# Designing a minibinder against the HPr family phosphocarrier protein of Desulfogranum marinum

Target sequence: MSQVIASYNIGNSKGVHGRVATKLAEIALEFDVEVLIEHNGSQVSCDSILDVLSMALVHGSEVQVILSGEKARSALVEIGAVLTAENDP

Starting binder sequence: SSEEFVELLLAALDGGGEEFDEEKRAALAQFPSEDGDLPESIIERMRQAKSMSPRDARRFIKQVVKENRDVVARNPRFFRLFIRDLFRRFRRRQ

This is the structural model for those sequences.
Amino acid sequence: MSQVIASYNIGNSKGVHGRVATKLAEIALEFDVEVLIEHNGSQVSCDSILDVLSMALVHGSEVQVILSGEKARSALVEIGAVLTAENDP
Amino acid sequence: SSEEFVELLLAALDGGGEEFDEEKRAALAQFPSEDGDLPESIIERMRQAKSMSPRDARRFIKQVVKENRDVVARNPRFFRLFIRDLFRRFRRRQ
């Protein structure tokens, strides 16, 4: 089992809103990985749209992601693309 | 079809349990990707269910879906996953 950690700045001008949170949850489910997002000392799991939305991540927020699971490296590519993209997924 | 998603979701919310059964969950997962705007006001309204009892949340979410059929029909993945997460959260508290 592998664990990977990376940092990103949120690229979407609306931040991590409903559509972005949905895509993160889908990637976590599709790859069967745990995806944790850390920001300002708080940490939530991406499989919870409610928790991700509660972080209120705005454009430019710096987040650390921690992925665990067999496909963590592959999932990280998708997670990073979603978090840094300027347009909705 | 997108109207089929809304009717299936409403039927699932009419059930007595705190979660979708396997048949309804599998059927809901068949629907295509999102293709419309998802108003923040609707998301904010649905988040109010977090503090409700499971029965009240089910009734409340059903009403939001009925009032916003076109938005729900255009955003099947958000509504499926949000509602799943909401009721999973209720199960963990029991």
């Amino acid at each position: 089992m592998s664990q990977v950690i990376a940092s990103y700045n949120i690229g979407n001008s609306k931040g991590v809103h409903g559509r972005v949170a949905t895509k993160l949850a889908e990637i976590a489910l599709e790859f069967d990985v745990e995806v944790l997002i850390e920001h300002n000392g708080s940490q939530v799991s991406c499989d919870s749209i409610l928790d991700v939305l509660s972080m209120a991540l705005v454009h430019g927020s710096e987040v650390q992601v921690i992925l665990s699971g067999e496909k963590a490296r592959s999932a990280l590519v998708e997670i990073g693309a979603v978090l840094t993209a300027e347009n909705d997924p | 079809s997108s109207e089929e998603f809304v009717e299936l979701l409403l039927a699932a919310l009419d059930g007595g349990g705190e979660e979708f059964d396997e048949e309804k969950r599998a059927a809901l997962a068949q629907f295509p990707s999102e293709d419309g705007d998802l108003p923040e006001s609707i998301i904010e309204r649905m988040r109010q269910a977090k503090s409700m009892s499971p029965r009240d949340a089910r009734r409340f979410i059903k009403q939001v879906v009925k009032e916003n059929r076109d938005v729900v029909a255009r955003n099947p993945r958000f509504f499926r996953l949000f509602i799943r997460d909401l009721f999973r959260r209720f199960r963990r508290r029991q």

All structures and binding effects described here are computed predictions, not measurements.

## The binder's loop and helix 3

The first variant changes binder Glu34 to Asp, Phe60 to Ala and Arg84 to Leu, and is predicted to be severely damaging. In the starting design, Glu34 rests against target Arg19, Arg84 grazes target Leu29, and Phe60 makes no lasting contact. The variant cannot be placed reliably on the target, so the starting design remains the incumbent.

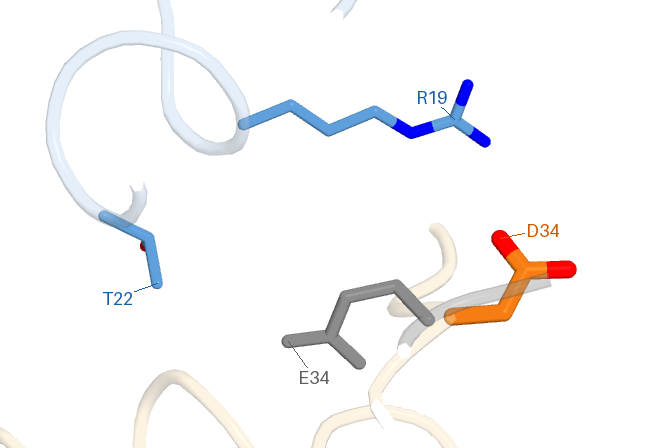
Glu34 to Asp near target Arg19 and Thr22, with the old side chain gray, the new one orange and target residues blue. Only one of the repeated predictions is pictured each time, with dashes for its possible hydrogen bonds; a bond that most other predictions lack is treated as absent in the text.

Changing Phe31 to Met, Ile43 to Leu and Ala73 to Arg is expected to enhance affinity. Only position 43 touches the target, meeting its Leu53 before and after. Binder Glu34 gains contact with target Pro89, while Arg47 loses its hydrogen bond to target Ser54 and Arg77 its salt bridge to target Glu26. Leucine may fit the hydrophobic surface better, but its effect is not isolated. All three changes carry forward in the new incumbent.

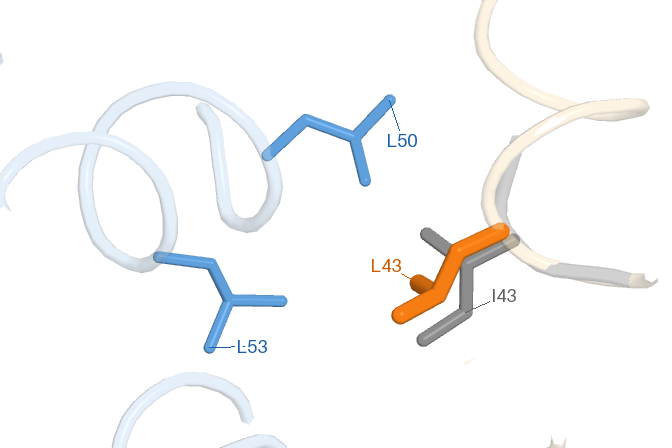
Ile43 to Leu beside target Leu50 and Leu53, with the old binder laid onto the new pose.

Asp35 to Glu with Arg84 to Leu gives a large predicted loss. The incumbent's Asp35 forms a backbone hydrogen bond with target Arg19, and Arg84 lies against target Leu29. Although the loop keeps its charge and leucine seems a natural partner for leucine, no dependable pose emerges.

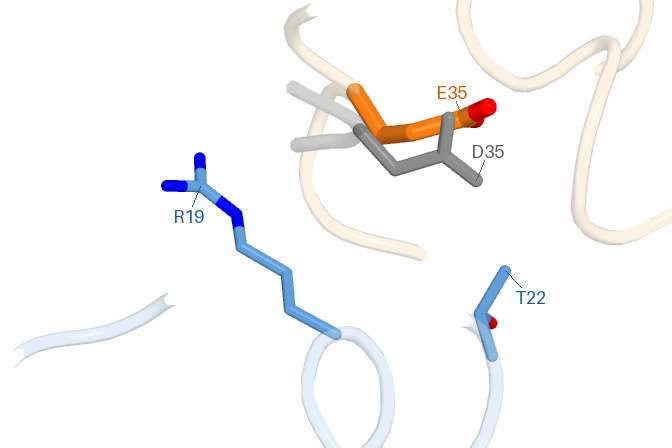
Asp35 to Glu near target Arg19 and Thr22.

Leu43 to Trp and Asp85 to His are together predicted to destabilize the complex greatly. Leu43 normally contacts target Leu53, while Asp85 sits against the like-charged target Asp47. Histidine could ease that repulsion and tryptophan could crowd its neighbors, but the pose is too uncertain to show either.

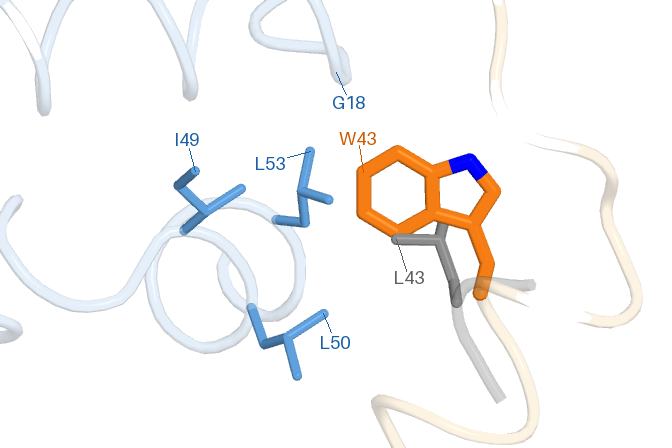
Leu43 to Trp among target Gly18, Ile49, Leu50 and Leu53.

## The arginines of helices 3 and 6

A variant with Glu34 to Thr, Arg47 to Ser and Arg77 to Lys is expected to reduce affinity sharply, and its binding mode is unresolved. Threonine cannot reproduce Glu34's salt bridge to target Arg19, and serine lacks the long aliphatic stem that Arg47 can lay against target Leu50. Arg77 only brushes target Thr22 and Glu26 in this incumbent.

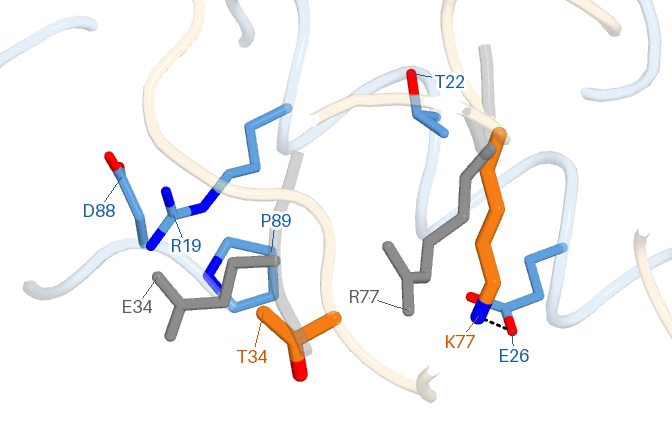
Arg77 to Lys and Glu34 to Thr, with target Arg19, Thr22, Glu26, Asp88 and Pro89.

Combining Arg47 to Asn, Arg77 to Met and Arg89 to Asp is predicted to impair binding heavily. The side chain that meets target Leu50 is again shortened, and positive charge is removed near target Glu26. Arg89 lightly touches target Asp47 and Ser48, where an aspartate might be repelled. No convincing pose is available to separate these effects.

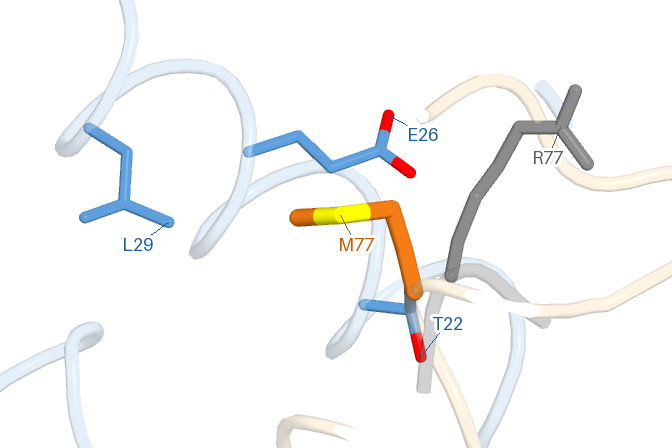
Arg77 to Met near target Thr22, Glu26 and Leu29.

Arg77 to Val, Phe78 to Met and Arg84 to Ala bring a steep predicted loss, with no settled placement. The incumbent sets Phe78 against target Ile49 and Arg84 against target Leu29. Giving up the ring and shortening both arginines may leave helix 6 too little surface to hold on with.

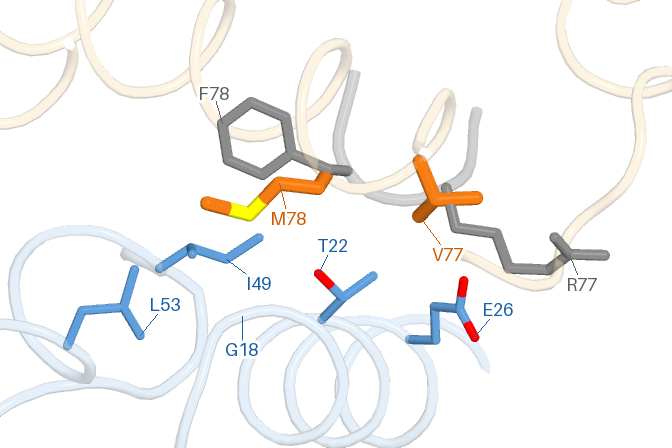
Phe78 to Met and Arg77 to Val, with target Gly18, Thr22, Glu26, Ile49 and Leu53.

## Around target Leu50 and Asp51

Asp35 to Lys with Lys50 to Glu is predicted to be highly damaging. Lys35 only skims target Arg19, a like charge, and the backbone hydrogen bond passes to binder Gly36. Binder position 50 trades a salt bridge with target Asp51 for contact with target Leu50. The pose shifts, separating Arg47 from target Leu50 and Leu81 from target Ala25.

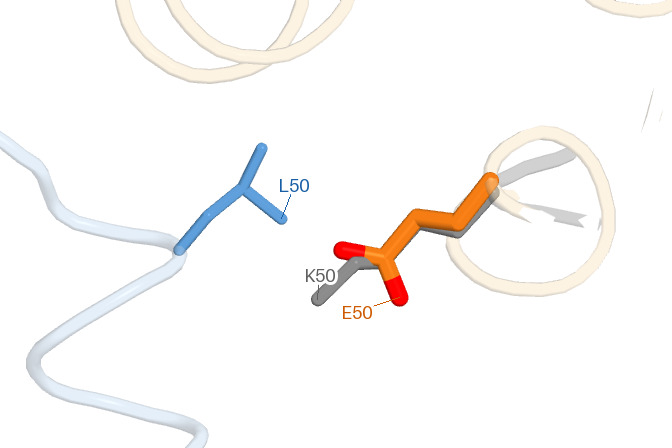
Lys50 to Glu beside target Leu50, with the old binder laid onto the new pose.

Gln30 to Arg with Lys50 to Glu is predicted to be highly advantageous. Glu50 again exchanges the salt bridge for contact with target Leu50, and Arg77 regains its salt bridge to target Glu26. Position 30 has no persistent contact in either form. The contrast with the previous variant suggests that Lys35 was harmful, that Arg30 helps indirectly, or both. This becomes the incumbent, keeping both changes.

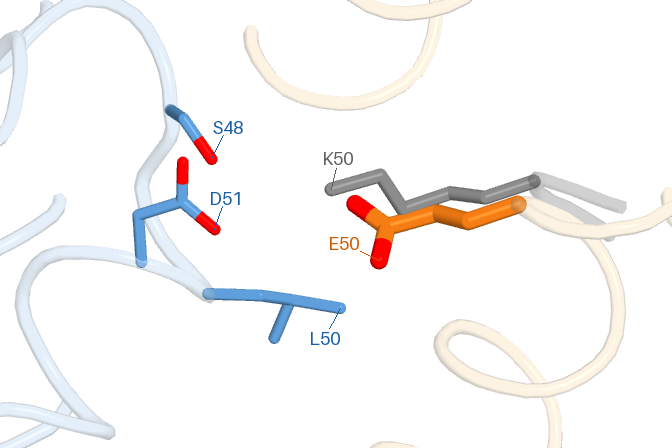
Lys50 to Glu near target Ser48, Leu50 and Asp51.

A large predicted loss follows from Leu43 to Met and Glu50 to Val. The new residues keep their respective partners, target Leu53 and Leu50, and binder Arg84 gains a salt bridge to target Asp47. However, Arg47 leaves target Leu50, and Leu81 leaves target Ala25 and Glu26. The added polar contact apparently cannot make up for the lost packing.

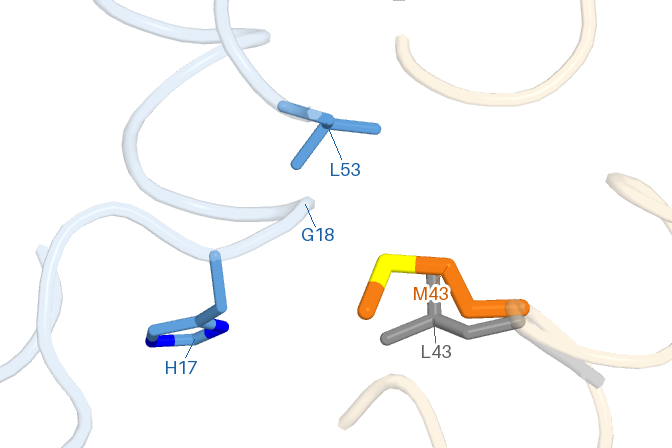
Leu43 to Met with target His17, Gly18 and Leu53, the old binder laid onto the new pose.

## Helix 6 and the surrounding scaffold

Changing Asp21 to Ala, Val65 to Ile and Lys66 to Arg is expected to reduce affinity substantially. None of these positions holds a stable contact before or after, so the effect is presumably indirect. Binder Leu81 loses target Ala25 and Leu29, while hydrogen bonds appear from Arg47 to target Ser54 and from Asp85 to target Ser48.

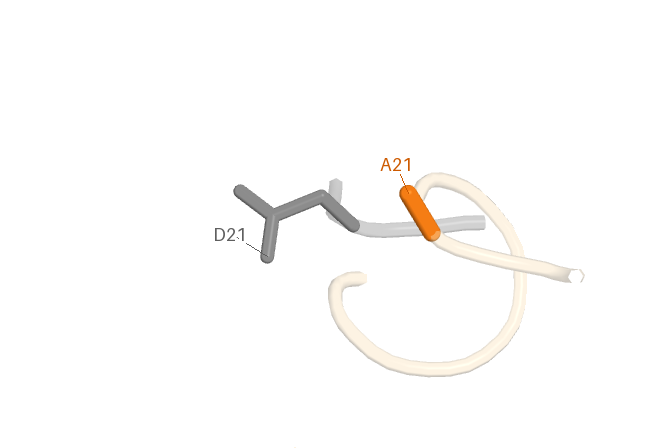
Asp21 to Ala, with no target residue close enough to be drawn.

Gly36 to Gln and Arg77 to Tyr are predicted to destabilize the complex severely, leaving its arrangement uncertain. Gly36 makes only glancing contact with target Arg19, though glycine may give the loop useful freedom. Tyrosine lacks the charge behind Arg77's salt bridge to target Glu26.

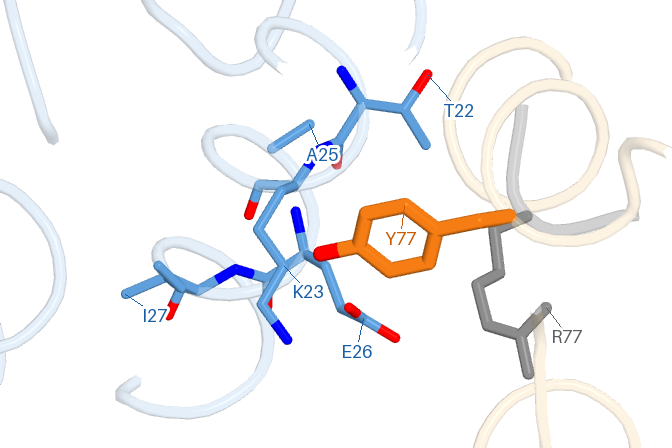
Arg77 to Tyr laid onto the incumbent's pose, with target Thr22, Lys23, Ala25, Glu26 and Ile27.

With Arg80 to Trp and Phe82 to Leu, binding is predicted to be strongly impaired. Trp80 loses the arginine's faint contact with target Leu29, while Leu82 still meets target Leu50. The binder shifts: Leu81 moves from target Ala25 and Glu26 to target Ile49, and Arg47 leaves target Leu50. The smaller residue at 82 may seat the helix differently.

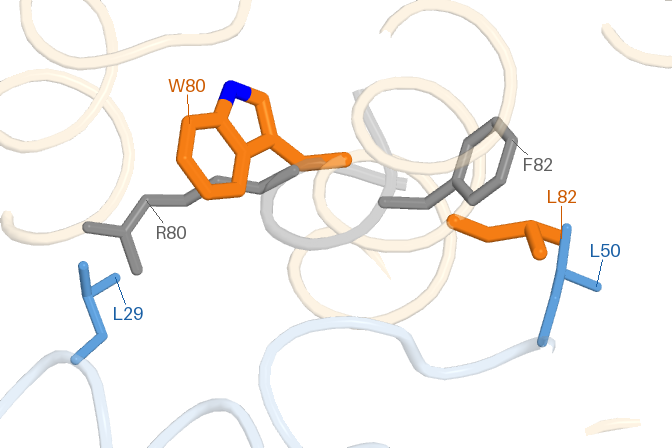
Phe82 to Leu and Arg80 to Trp, with target Leu29 and Leu50.

Asp21 to Ala, Lys24 to Ala and Arg84 to Leu are expected to reduce affinity, though less drastically. Positions 21 and 24 stay out of the interface, and Leu84 scarcely reaches target Leu29, against which arginine packed. Binder Glu50 also approaches the like-charged target Asp51. Both effects may contribute, despite new contacts from Phe78 to target Leu50 and Leu81 to target Thr22.

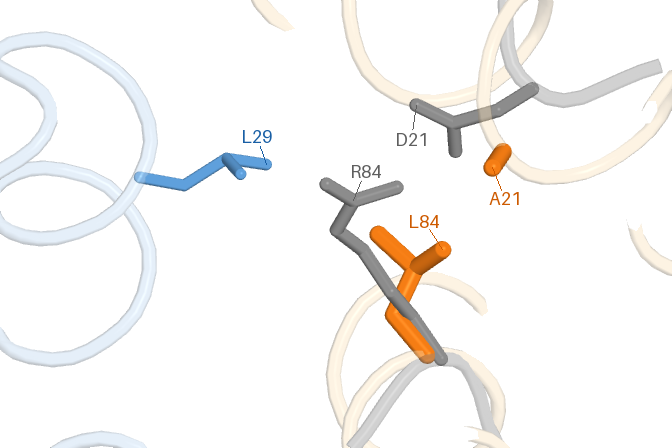
Arg84 to Leu and Asp21 to Ala, with target Leu29.

The combination of Arg77 to Asn, Phe78 to Trp and Phe82 to Leu is predicted to be very damaging, and yields no trustworthy pose. It removes the charge facing target Glu26 and resizes the side chains that meet target Ile49 and Leu50. Any of these could be responsible.

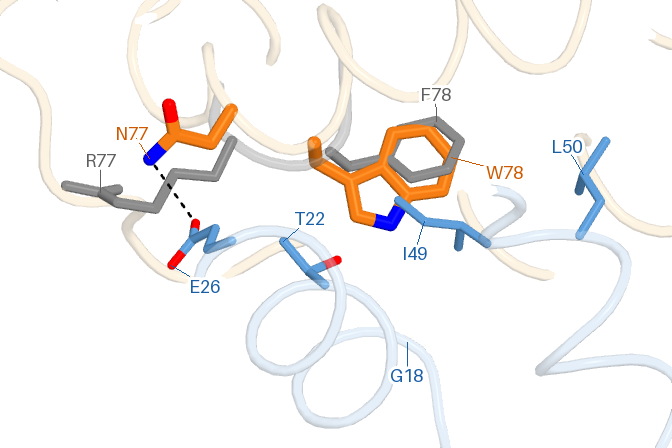
Phe78 to Trp and Arg77 to Asn, with target Gly18, Thr22, Glu26, Ile49 and Leu50.

Gly36 to Trp, Arg84 to Val and Asp85 to Arg produce a major predicted loss. Val84 keeps target Leu29, and Arg85 touches target Asp47 without the former repulsion. Trp36 reaches target Gly18, Ile49 and Leu53, apparently displacing Leu43 from target Leu53 to target Leu50. Binder Arg47 gains a salt bridge to target Asp51, but those from Arg77 to target Glu26 and Arg88 to target Asp47 disappear. Attractive local contacts seem to cost established ones.

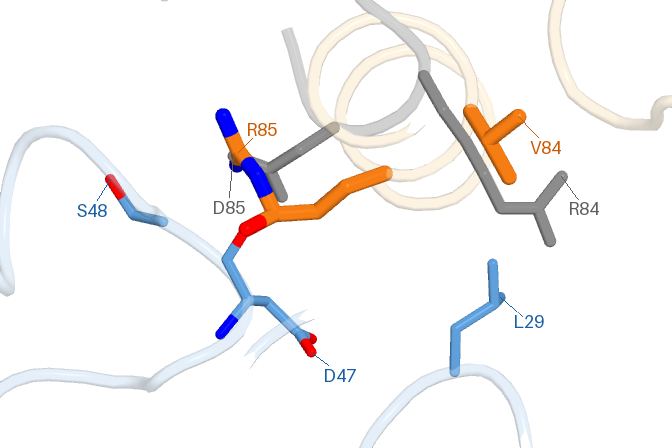
Asp85 to Arg and Arg84 to Val, with target Leu29, Asp47 and Ser48.

## Helix 3 against the target's leucines

Leu43 to Asn with Arg47 to Glu is predicted to impair binding severely, and the binder finds no clear position. The original residues cover target Leu53 and Leu50. Asparagine offers a polar group to a hydrophobic surface, and glutamate could bring negative charge near target Asp51.

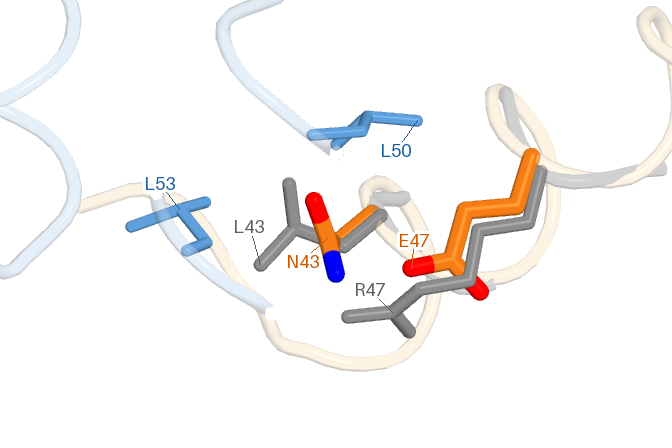
Leu43 to Asn and Arg47 to Glu laid onto the incumbent's pose, with target Leu50 and Leu53.

Changing Glu50 to Arg and Arg77 to Lys is expected to reduce affinity greatly. Arg50 keeps contact with target Leu50 and adds a salt bridge to target Asp51, while Lys77 preserves the bridge to target Glu26. Yet Leu81 and Arg84 both lose target Leu29, which may matter more than the improved charge pairing.

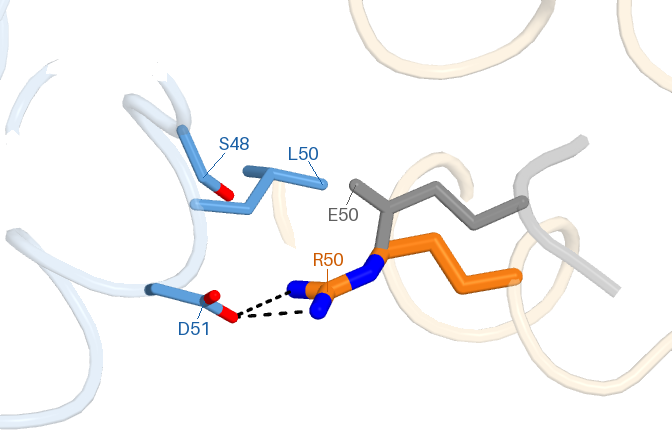
Glu50 to Arg near target Ser48, Leu50 and Asp51.

Leu43 to Asn with Arg47 to Asn is predicted to destabilize the complex profoundly, again without a credible pose. Position 47 is now neutral, so charge repulsion alone is unlikely to explain the similar result with glutamate. Lost hydrophobic cover over target Leu53 and Leu50 would fit both.

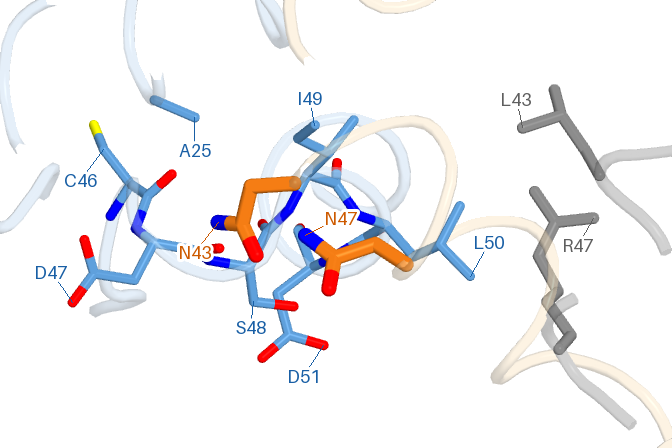
Leu43 to Asn and Arg47 to Asn laid onto the incumbent's pose, with target Ala25 and the stretch from Cys46 to Asp51.

## What the target wants

The best design carries Gln30 to Arg, Phe31 to Met, Ile43 to Leu, Lys50 to Glu and Ala73 to Arg. It is predicted to improve binding greatly over the start, and its interface is modelled with confidence.

Final binder sequence: SSEEFVELLLAALDGGGEEFDEEKRAALARMPSEDGDLPESILERMRQAESMSPRDARRFIKQVVKENRDVVRRNPRFFRLFIRDLFRRFRRRQ

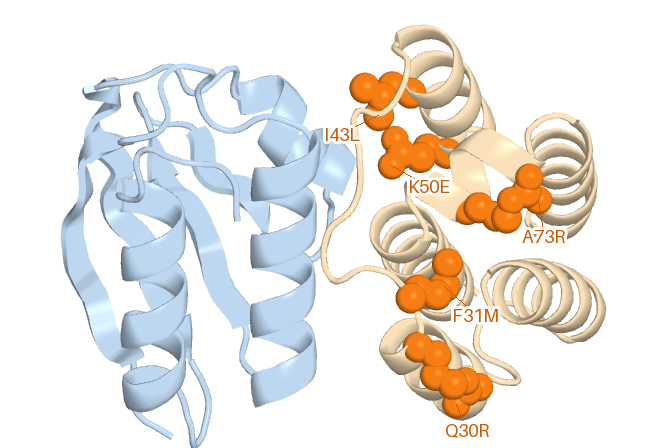
The final complex, with the target pale blue, the binder pale orange and side chains that differ from the start as orange spheres.

The predictions favor continuous cover of the target's hydrophobic surface. On helix 3, Leu43 meets target Leu53, and the long side chains of Arg47 and Glu50 meet target Leu50. On helix 6, Phe78 and Phe82 cover target Ile49 and Leu50, Leu81 spans target Ala25, Glu26 and Leu29, and Arg84 also reaches target Leu29. Leu81 is never changed, but it repeatedly loses contacts in variants with large predicted losses.

Around this core, the predictions favor Arg77 opposite target Glu26, Arg88 opposite target Asp47, and a loop that retains Asp35 and Gly36 near target Arg19. Binder Asp85 remains close to target Asp47, but neither variant replacing it brings a predicted gain.

They disfavor short polar residues at 43 and 47, bulk at 36, resized rings at 78 and 82, shorter side chains at 84, and extra salt bridges gained at the expense of packing. Even changes outside the interface can be costly. Because every variant combines changes, these preferences remain inferences about individual positions.